Biochemist: A tryptophan on a strand of the target, with another close by, stands out at this site. The target is an Smr domain-containing protein from Bacteroidota, possibly just one domain of it, and the design is a 72-residue minibinder.

Target: MEQERYDIEKDKNDFVYWFFSEGPRGRIKKGVRFRHMPDVGKNAFNLAFGDWEDSTKSLDDRVVSNNGDHLKVLHSVAEAVREFMNLWPDAVLHVRGSTSSRTRLYQMGIASFWKEISQEFEIWGKEGKEWGPFKKGVNYGEFLLFKKIN

Starting binder: VRKFRRLLEAIRRLIRSMSDPADRRYLRKQYRLLRSVFERYRRGRITYDQLQIIFILLIADIEQRFGVSLFD

Predicted structure:
Amino acid sequence: MEQERYDIEKDKNDFVYWFFSEGPRGRIKKGVRFRHMPDVGKNAFNLAFGDWEDSTKSLDDRVVSNNGDHLKVLHSVAEAVREFMNLWPDAVLHVRGSTSSRTRLYQMGIASFWKEISQEFEIWGKEGKEWGPFKKGVNYGEFLLFKKIN
Amino acid sequence: VRKFRRLLEAIRRLIRSMSDPADRRYLRKQYRLLRSVFERYRRGRITYDQLQIIFILLIADIEQRFGVSLFD
Repeated sequence: MEQERYDIEKDKNDFVYWFFSEGPRGRIKKGVRFRHMPDVGKNAFNLAFGDWEDSTKSLDDRVVSNNGDHLKVLHSVAEAVREFMNLWPDAVLHVRGSTSSRTRLYQMGIASFWKEISQEFEIWGKEGKEWGPFKKGVNYGEFLLFKKIN
Repeated sequence: VRKFRRLLEAIRRLIRSMSDPADRRYLRKQYRLLRSVFERYRRGRITYDQLQIIFILLIADIEQRFGVSLFD
């Protein structure tokens, strides 16, 4: 199942991808950030997305800015993930929503693009303290994503 | 490789020490997942770094929940 996406750009000097959401609330810069987790491992990264502020080089991942385009935004995030994983095929991505609304967005993205994503990636969800393979219809608080090795 | 086998055995000992059936069910589920990841590594299906990252994350959750240290 393919959805429209925005054109994404990789930031030259950061583990950041960005794109512009366009809609009734105007043009909103979105960022997808991969932050190294050195205490966990050299290939461990945290994934976050939100509104990107160039002047502070910061991501606002607590607010859900809605241009009526959440699937298009989530597809754009998924493509940024694919591009990052092509550069870093051994990466293990940790995803945690800063709010319950953010976690639901991540879960919606995974579920909406499952056929595409599950062919390339292992996806786990954390329900409470319990990790397991991602299942649609389960409310997760965190996710792990890593490339399948076949 | 030896450290991951030791961690799996430590979890098995922790399971045997639990009196609460819910705690045993939780630990058995996490043990099965970690064991399956270790088996995938043995078969060349994931890398050593991926194995280590997953163990660190899941072990940290177990340690936090029960107030134990499994890396001794």

How do they meet?

Structural biologist: Binder helices 2 and 3 lie against those target tryptophans, W124 and W131, and helix 3 also reaches the target's V40 and V92. All structures and outcomes here come from computer prediction, with no experimental check.

Biochemist: What happens when the binder gets Y26P, L33E and L58M together?

Structural biologist: Y26 touches target K129 and E130 and hydrogen-bonds to the K129 backbone, while L33 and L58 both rest on the tryptophans. The variant ranks far lower, and the model cannot place it reliably. Proline may disrupt helix 2, and glutamate may suit the aromatic surface poorly, but the effects cannot be separated.

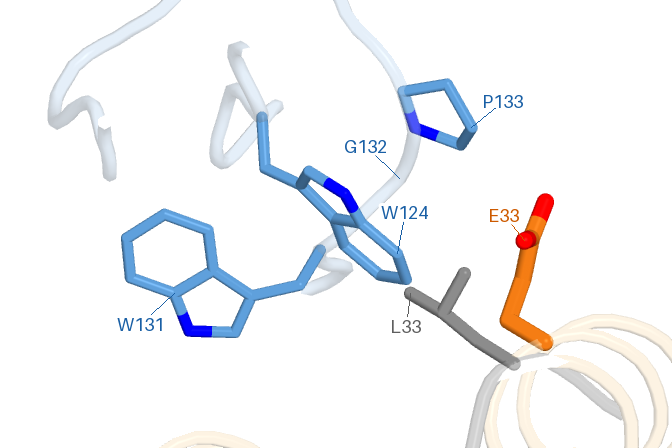
L33E beside target W124, W131, G132 and P133, with the old side chain gray, the new one orange and target residues blue. Dashes in these pictures mark polar contacts in a single prediction; the text goes by what most predictions agree on, which may be fewer bonds.

Biochemist: And L58N by itself?

Structural biologist: This replaces the helix 3 leucine lying against target W124 and W131. It is predicted to bind far worse, with no dependable docked arrangement. A polar amide probably gives up water there without finding hydrogen-bond partners in return.

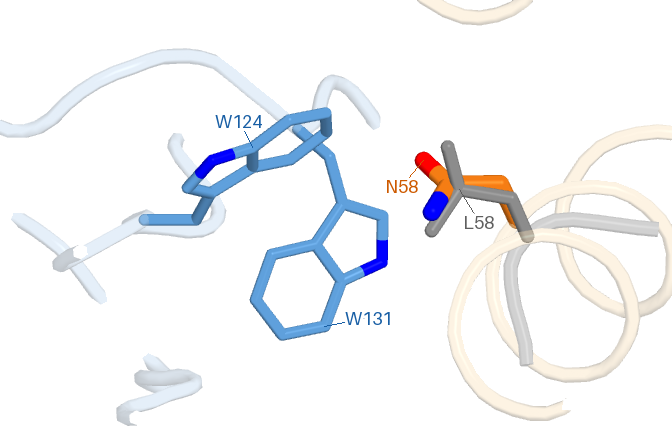
L58N with target W124 and W131.

Biochemist: What about R45Y, in the loop between those helices?

Structural biologist: R45 only grazes target I149. The ranking is essentially unchanged. The tyrosine leans on target N150, but this contact at the edge apparently adds little, and the starting sequence remains the working design.

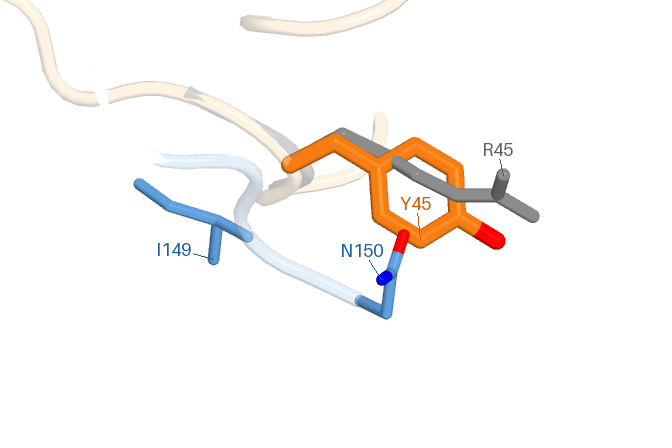
R45Y near target I149 and N150.

Biochemist: How does L58V fare?

Structural biologist: Again the leucine being replaced touches both target tryptophans. This variant is predicted to bind better and becomes the working design. Valine touches only W131, while binder D61 gains contact with target K126 and a salt bridge to K129. A smaller side chain that stays nonpolar, unlike asparagine, may let helix 3 settle more comfortably.

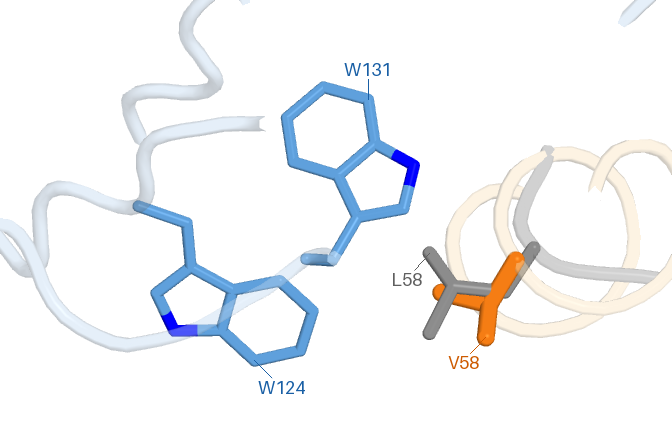
L58V with target W124 and W131.

Biochemist: With V58 in place, what does I46V do?

Structural biologist: I46, in the binder's loop, now just brushes target I149. Predicted binding stays about level, so the mutation is not kept. Valine makes the same faint contact, suggesting that the extra carbon matters little.

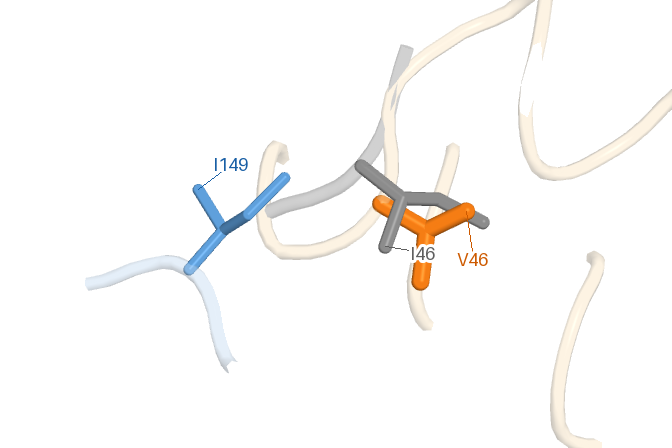
I46V beside target I149.

Biochemist: Suppose L33F, R45F and I54W go in together?

Structural biologist: L33 contacts target W124, W131 and G132; R45 now lies against N150; and I54 sits on W124 and F146. The combination is computed to be strongly unfavorable and yields no trustworthy complex. Since tyrosine is tolerated at 45, I suspect crowding at 33 or 54, though neither mutation is isolated.

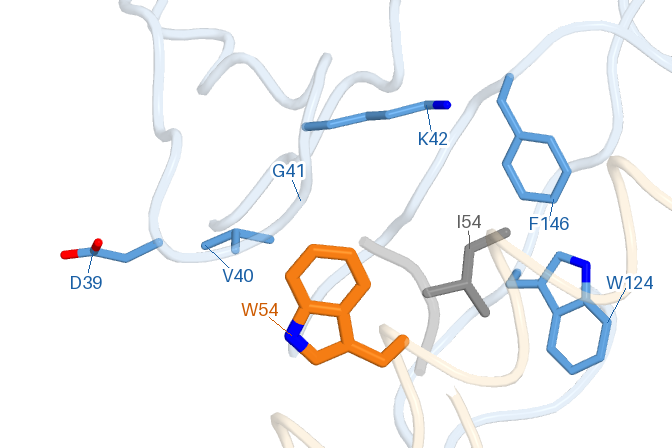
I54W with target D39, V40, G41, K42, W124 and F146.

Biochemist: And I46N?

Structural biologist: The isoleucine has only that marginal contact with target I149. The variant ranks lower. Asparagine skims I149 too, but elsewhere binder Q50 gains contacts with target F146 and the K147 backbone, and binder D61 loses its hold on K129. The local contact does not explain the drop; perhaps the loop needs a nonpolar residue to keep its shape.

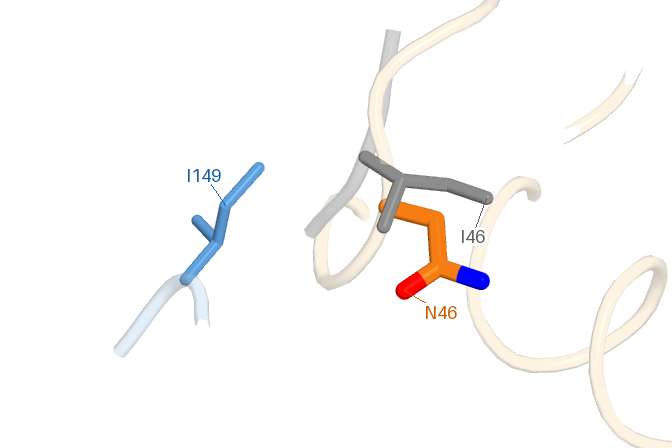
I46N beside target I149.

Biochemist: What comes of R45P, I56L and L57E?

Structural biologist: R45 touches target N150, I56 meets V40, and L57 lies on V40 and L144. Binding is predicted to be much worse, and the binder's position is too uncertain to read contacts from. A carboxylate on that hydrophobic patch is a plausible cause, although the loop proline or the change at 56 could contribute.

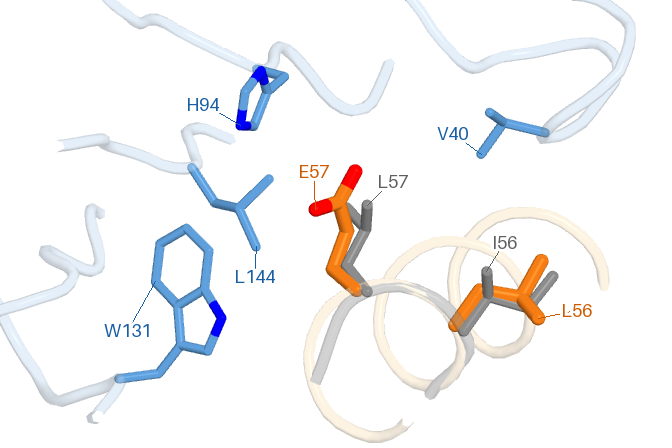
L57E and I56L with target V40, H94, W131 and L144.

Biochemist: How about I46V, I56T and D61L?

Structural biologist: I46 grazes target I149 and I56 rests on V40. D61 forms salt bridges with target K126 and K129 and a hydrogen bond to W131. The set is computed to be favorable, and all three mutations enter the working design.

L61 lies against both lysines, T56 only brushes V40, and V46 still skims I149. Binder T47 gains target I149, and Q50 gains F146 and a hydrogen bond to the K147 backbone. Binder Y26 loses its packing against K129, and Q30 lets go of E130 and W131. Leucine may suit the lysines' hydrocarbon stems, and exposed salt bridges are often worth little. Still, I46V is neutral alone, and credit cannot be divided between the other two.

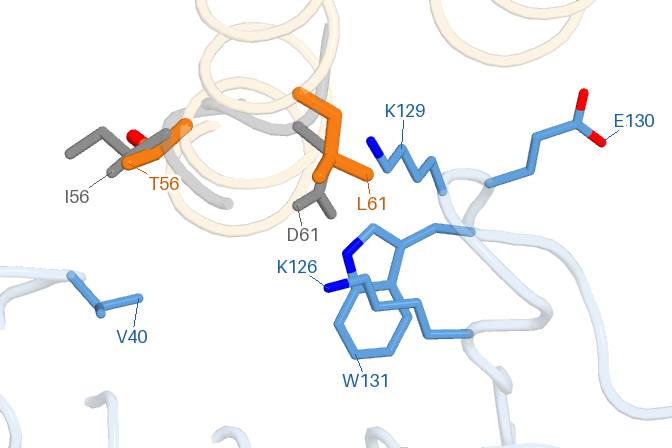
D61L and I56T with target V40, K126, K129, E130 and W131.

Biochemist: What does V37K do to that design?

Structural biologist: V37, on helix 2, sits against target W124. The variant ranks far lower. Lysine keeps that contact and forms a salt bridge with target E122, but binder R40 loses its own bridge to E122, and binder Q52 loses a hydrogen bond to the target's V40 backbone. The new ion pair seems merely to displace an existing one while putting charge beside the ring.

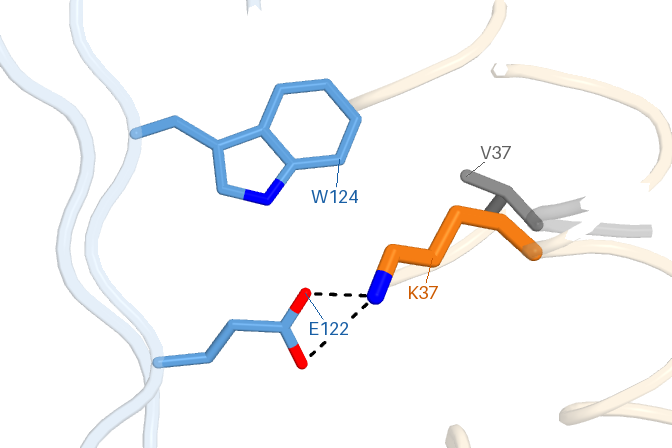
V37K with target E122 and W124.

Biochemist: And K29E, L33I and V46I together?

Structural biologist: K29 lies along target E130 and makes a salt bridge with it, L33 touches W124, and V46 grazes I149. The computed effect is highly unfavorable. E29 scarcely reaches E130, I33 and I46 keep their predecessors' partners, and binder Q52 loses its backbone hydrogen bond. Turning an attractive charge into a repulsive one is the likeliest cause, though the other mutations may share in it.

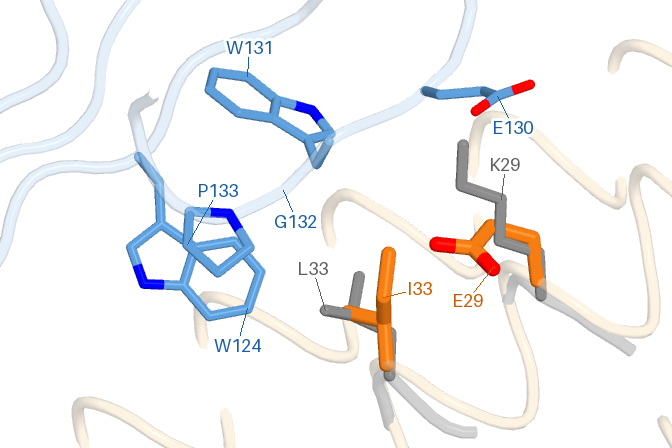
L33I and K29E with target W124, E130, W131, G132 and P133.

Biochemist: What about Q50Y?

Structural biologist: Q50, early in helix 3, rests on target F146 and hydrogen-bonds to the K147 backbone. With tyrosine, the binder is predicted to bind far worse, and no credible placement emerges. The ring probably neither fits the space nor reproduces the amide's hydrogen bond.

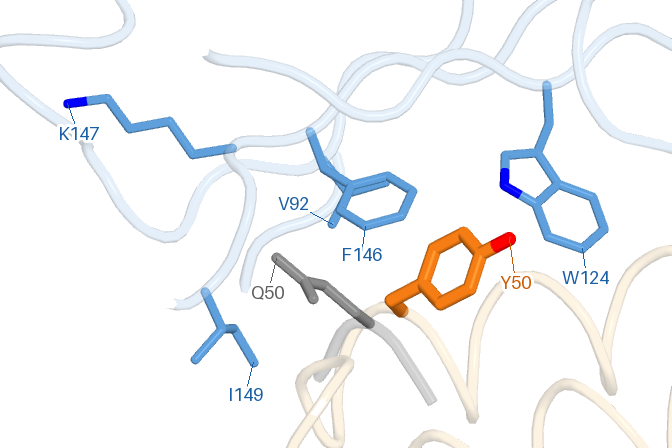
Q50Y with target V92, W124, F146, K147 and I149.

Biochemist: How does the combination of V37K, I53A and L61D come out?

Structural biologist: V37 touches target W124, I53 spans V40, A44 and V92, and L61 lies against K126 and K129. It ranks well below the working design, a large drop. K37 again pairs with E122, and alanine reaches only V92. D61 recovers its K126 salt bridge and W131 hydrogen bond, and binder Y26 and Q30 regain contacts, while K29, D49 and Q50 lose some. V37K is very costly alone, so this says little about the other two, though alanine plausibly leaves a gap.

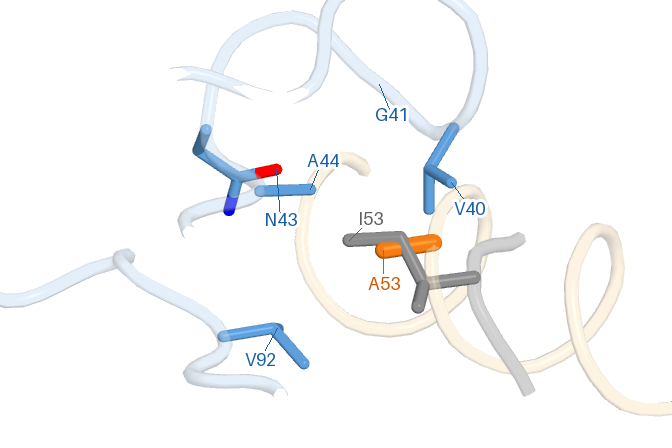
I53A with target V40, G41, N43, A44 and V92.

Biochemist: And L33N, D49E and I53L?

Structural biologist: L33 meets target W124, D49 touches and hydrogen-bonds to N43, and I53 covers V40, A44 and V92. Predicted binding is much worse. N33 and L53 keep the same partners, but E49 trades N43 for a salt bridge with target K42, ending up near the like-charged D90. Binder Q30 and L61 gain target E130, while Q52 and L57 lose V40. Polarity against the tryptophan, repulsion and a shifted helix could each contribute.

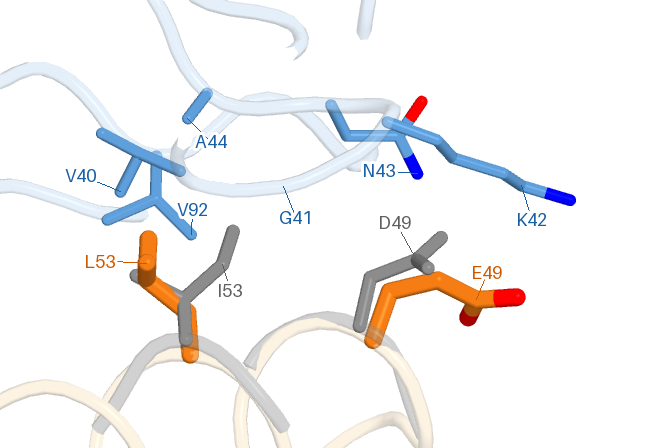
I53L and D49E with target V40, G41, K42, N43, A44 and V92.

Biochemist: What does K29S do alone?

Structural biologist: It removes the lysine that lies against target E130 and pairs with its charge. The mutation is computed to be very unfavorable. Serine hydrogen-bonds to E130, binder Q30 picks up E130 and W131, and L33 gains W131 as L57 loses it. A short neutral side chain apparently cannot replace a long positive one, which also fits the variant containing K29E.

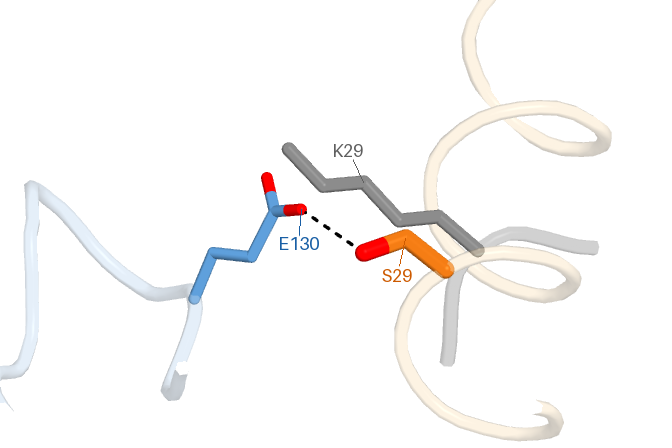
K29S beside target E130.

Biochemist: What about V46L, T47R and L57N?

Structural biologist: V46 skims target I149, T47 rests on it, and L57 reaches V40, W131 and L144. This variant ranks much lower. L46 meets F146, R47 keeps I149 and adds a salt bridge to target D90, and binder L61 gains E130 and W131. However, N57 retains only W131, and binder D49 and Q52 lose contacts. As with L57E, a polar group on the hydrophobic patch is suspect, but neither is tested alone.

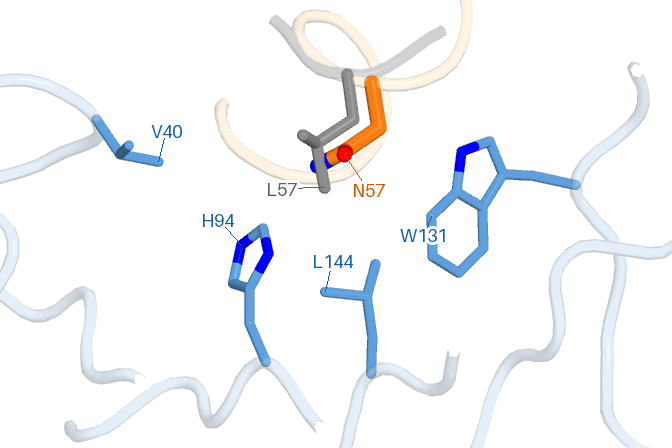
L57N with target V40, H94, W131 and L144.

Biochemist: And Q64R?

Structural biologist: In the working design, Q64 on helix 3 has no lasting contact with the target. The ranking hardly moves, and the mutation is not kept. Arginine finds no steady partner either, presumably staying in solvent.

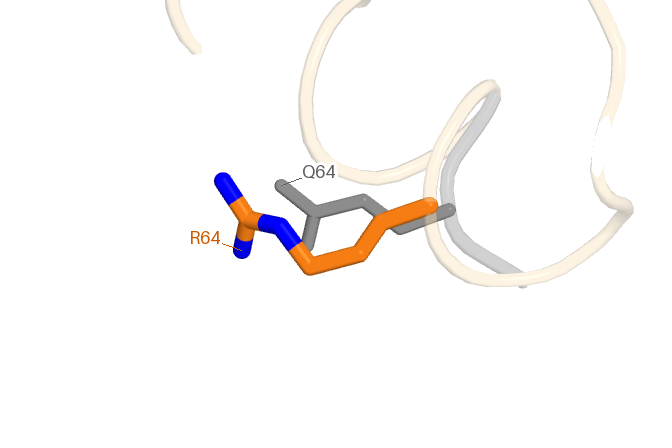
Q64R, with no target residue near enough to be drawn.

Biochemist: Which design comes out best overall?

Structural biologist: The one carrying I46V, I56T, L58V and D61L. It is predicted to bind far better than the start, and its interface is modelled with confidence.

Final binder: VRKFRRLLEAIRRLIRSMSDPADRRYLRKQYRLLRSVFERYRRGRVTYDQLQIIFTLVIALIEQRFGVSLFD

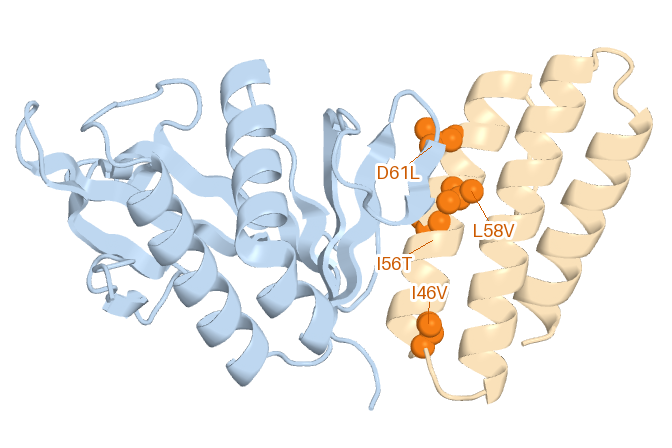
The final complex, with the target pale blue, the binder pale orange and side chains that differ from the start as orange spheres.

Biochemist: So what does this target want from a binder?

Structural biologist: The predictions favor an aliphatic center of modest size. Binder L33, V37 and I54 cover target W124, V58 meets W131, and I53 and L57 cover the patch around V40, V92 and L144. At 58, valine is preferred to leucine. Leucine at 61, against target K126 and K129, is favored as part of a combination with T56.

Around that center, they favor keeping specific polar partners: binder K29 with target E130, R40 with E122, D49 with N43, and Y26, Q50 and Q52 with the target backbone. Single mutations support K29 and Q50 most directly. Binder positions 45 and 64 appear tolerant, while 46 does better with isoleucine or valine than with asparagine.

They disfavor lysine at 37, asparagine at 58, tyrosine at 50 and loss of the positive charge at 29. Less certainly, they warn against polar residues at 33 and 57 and large aromatics at 33 and 54. A new salt bridge is no guarantee of better predicted binding when it comes at the expense of existing contacts.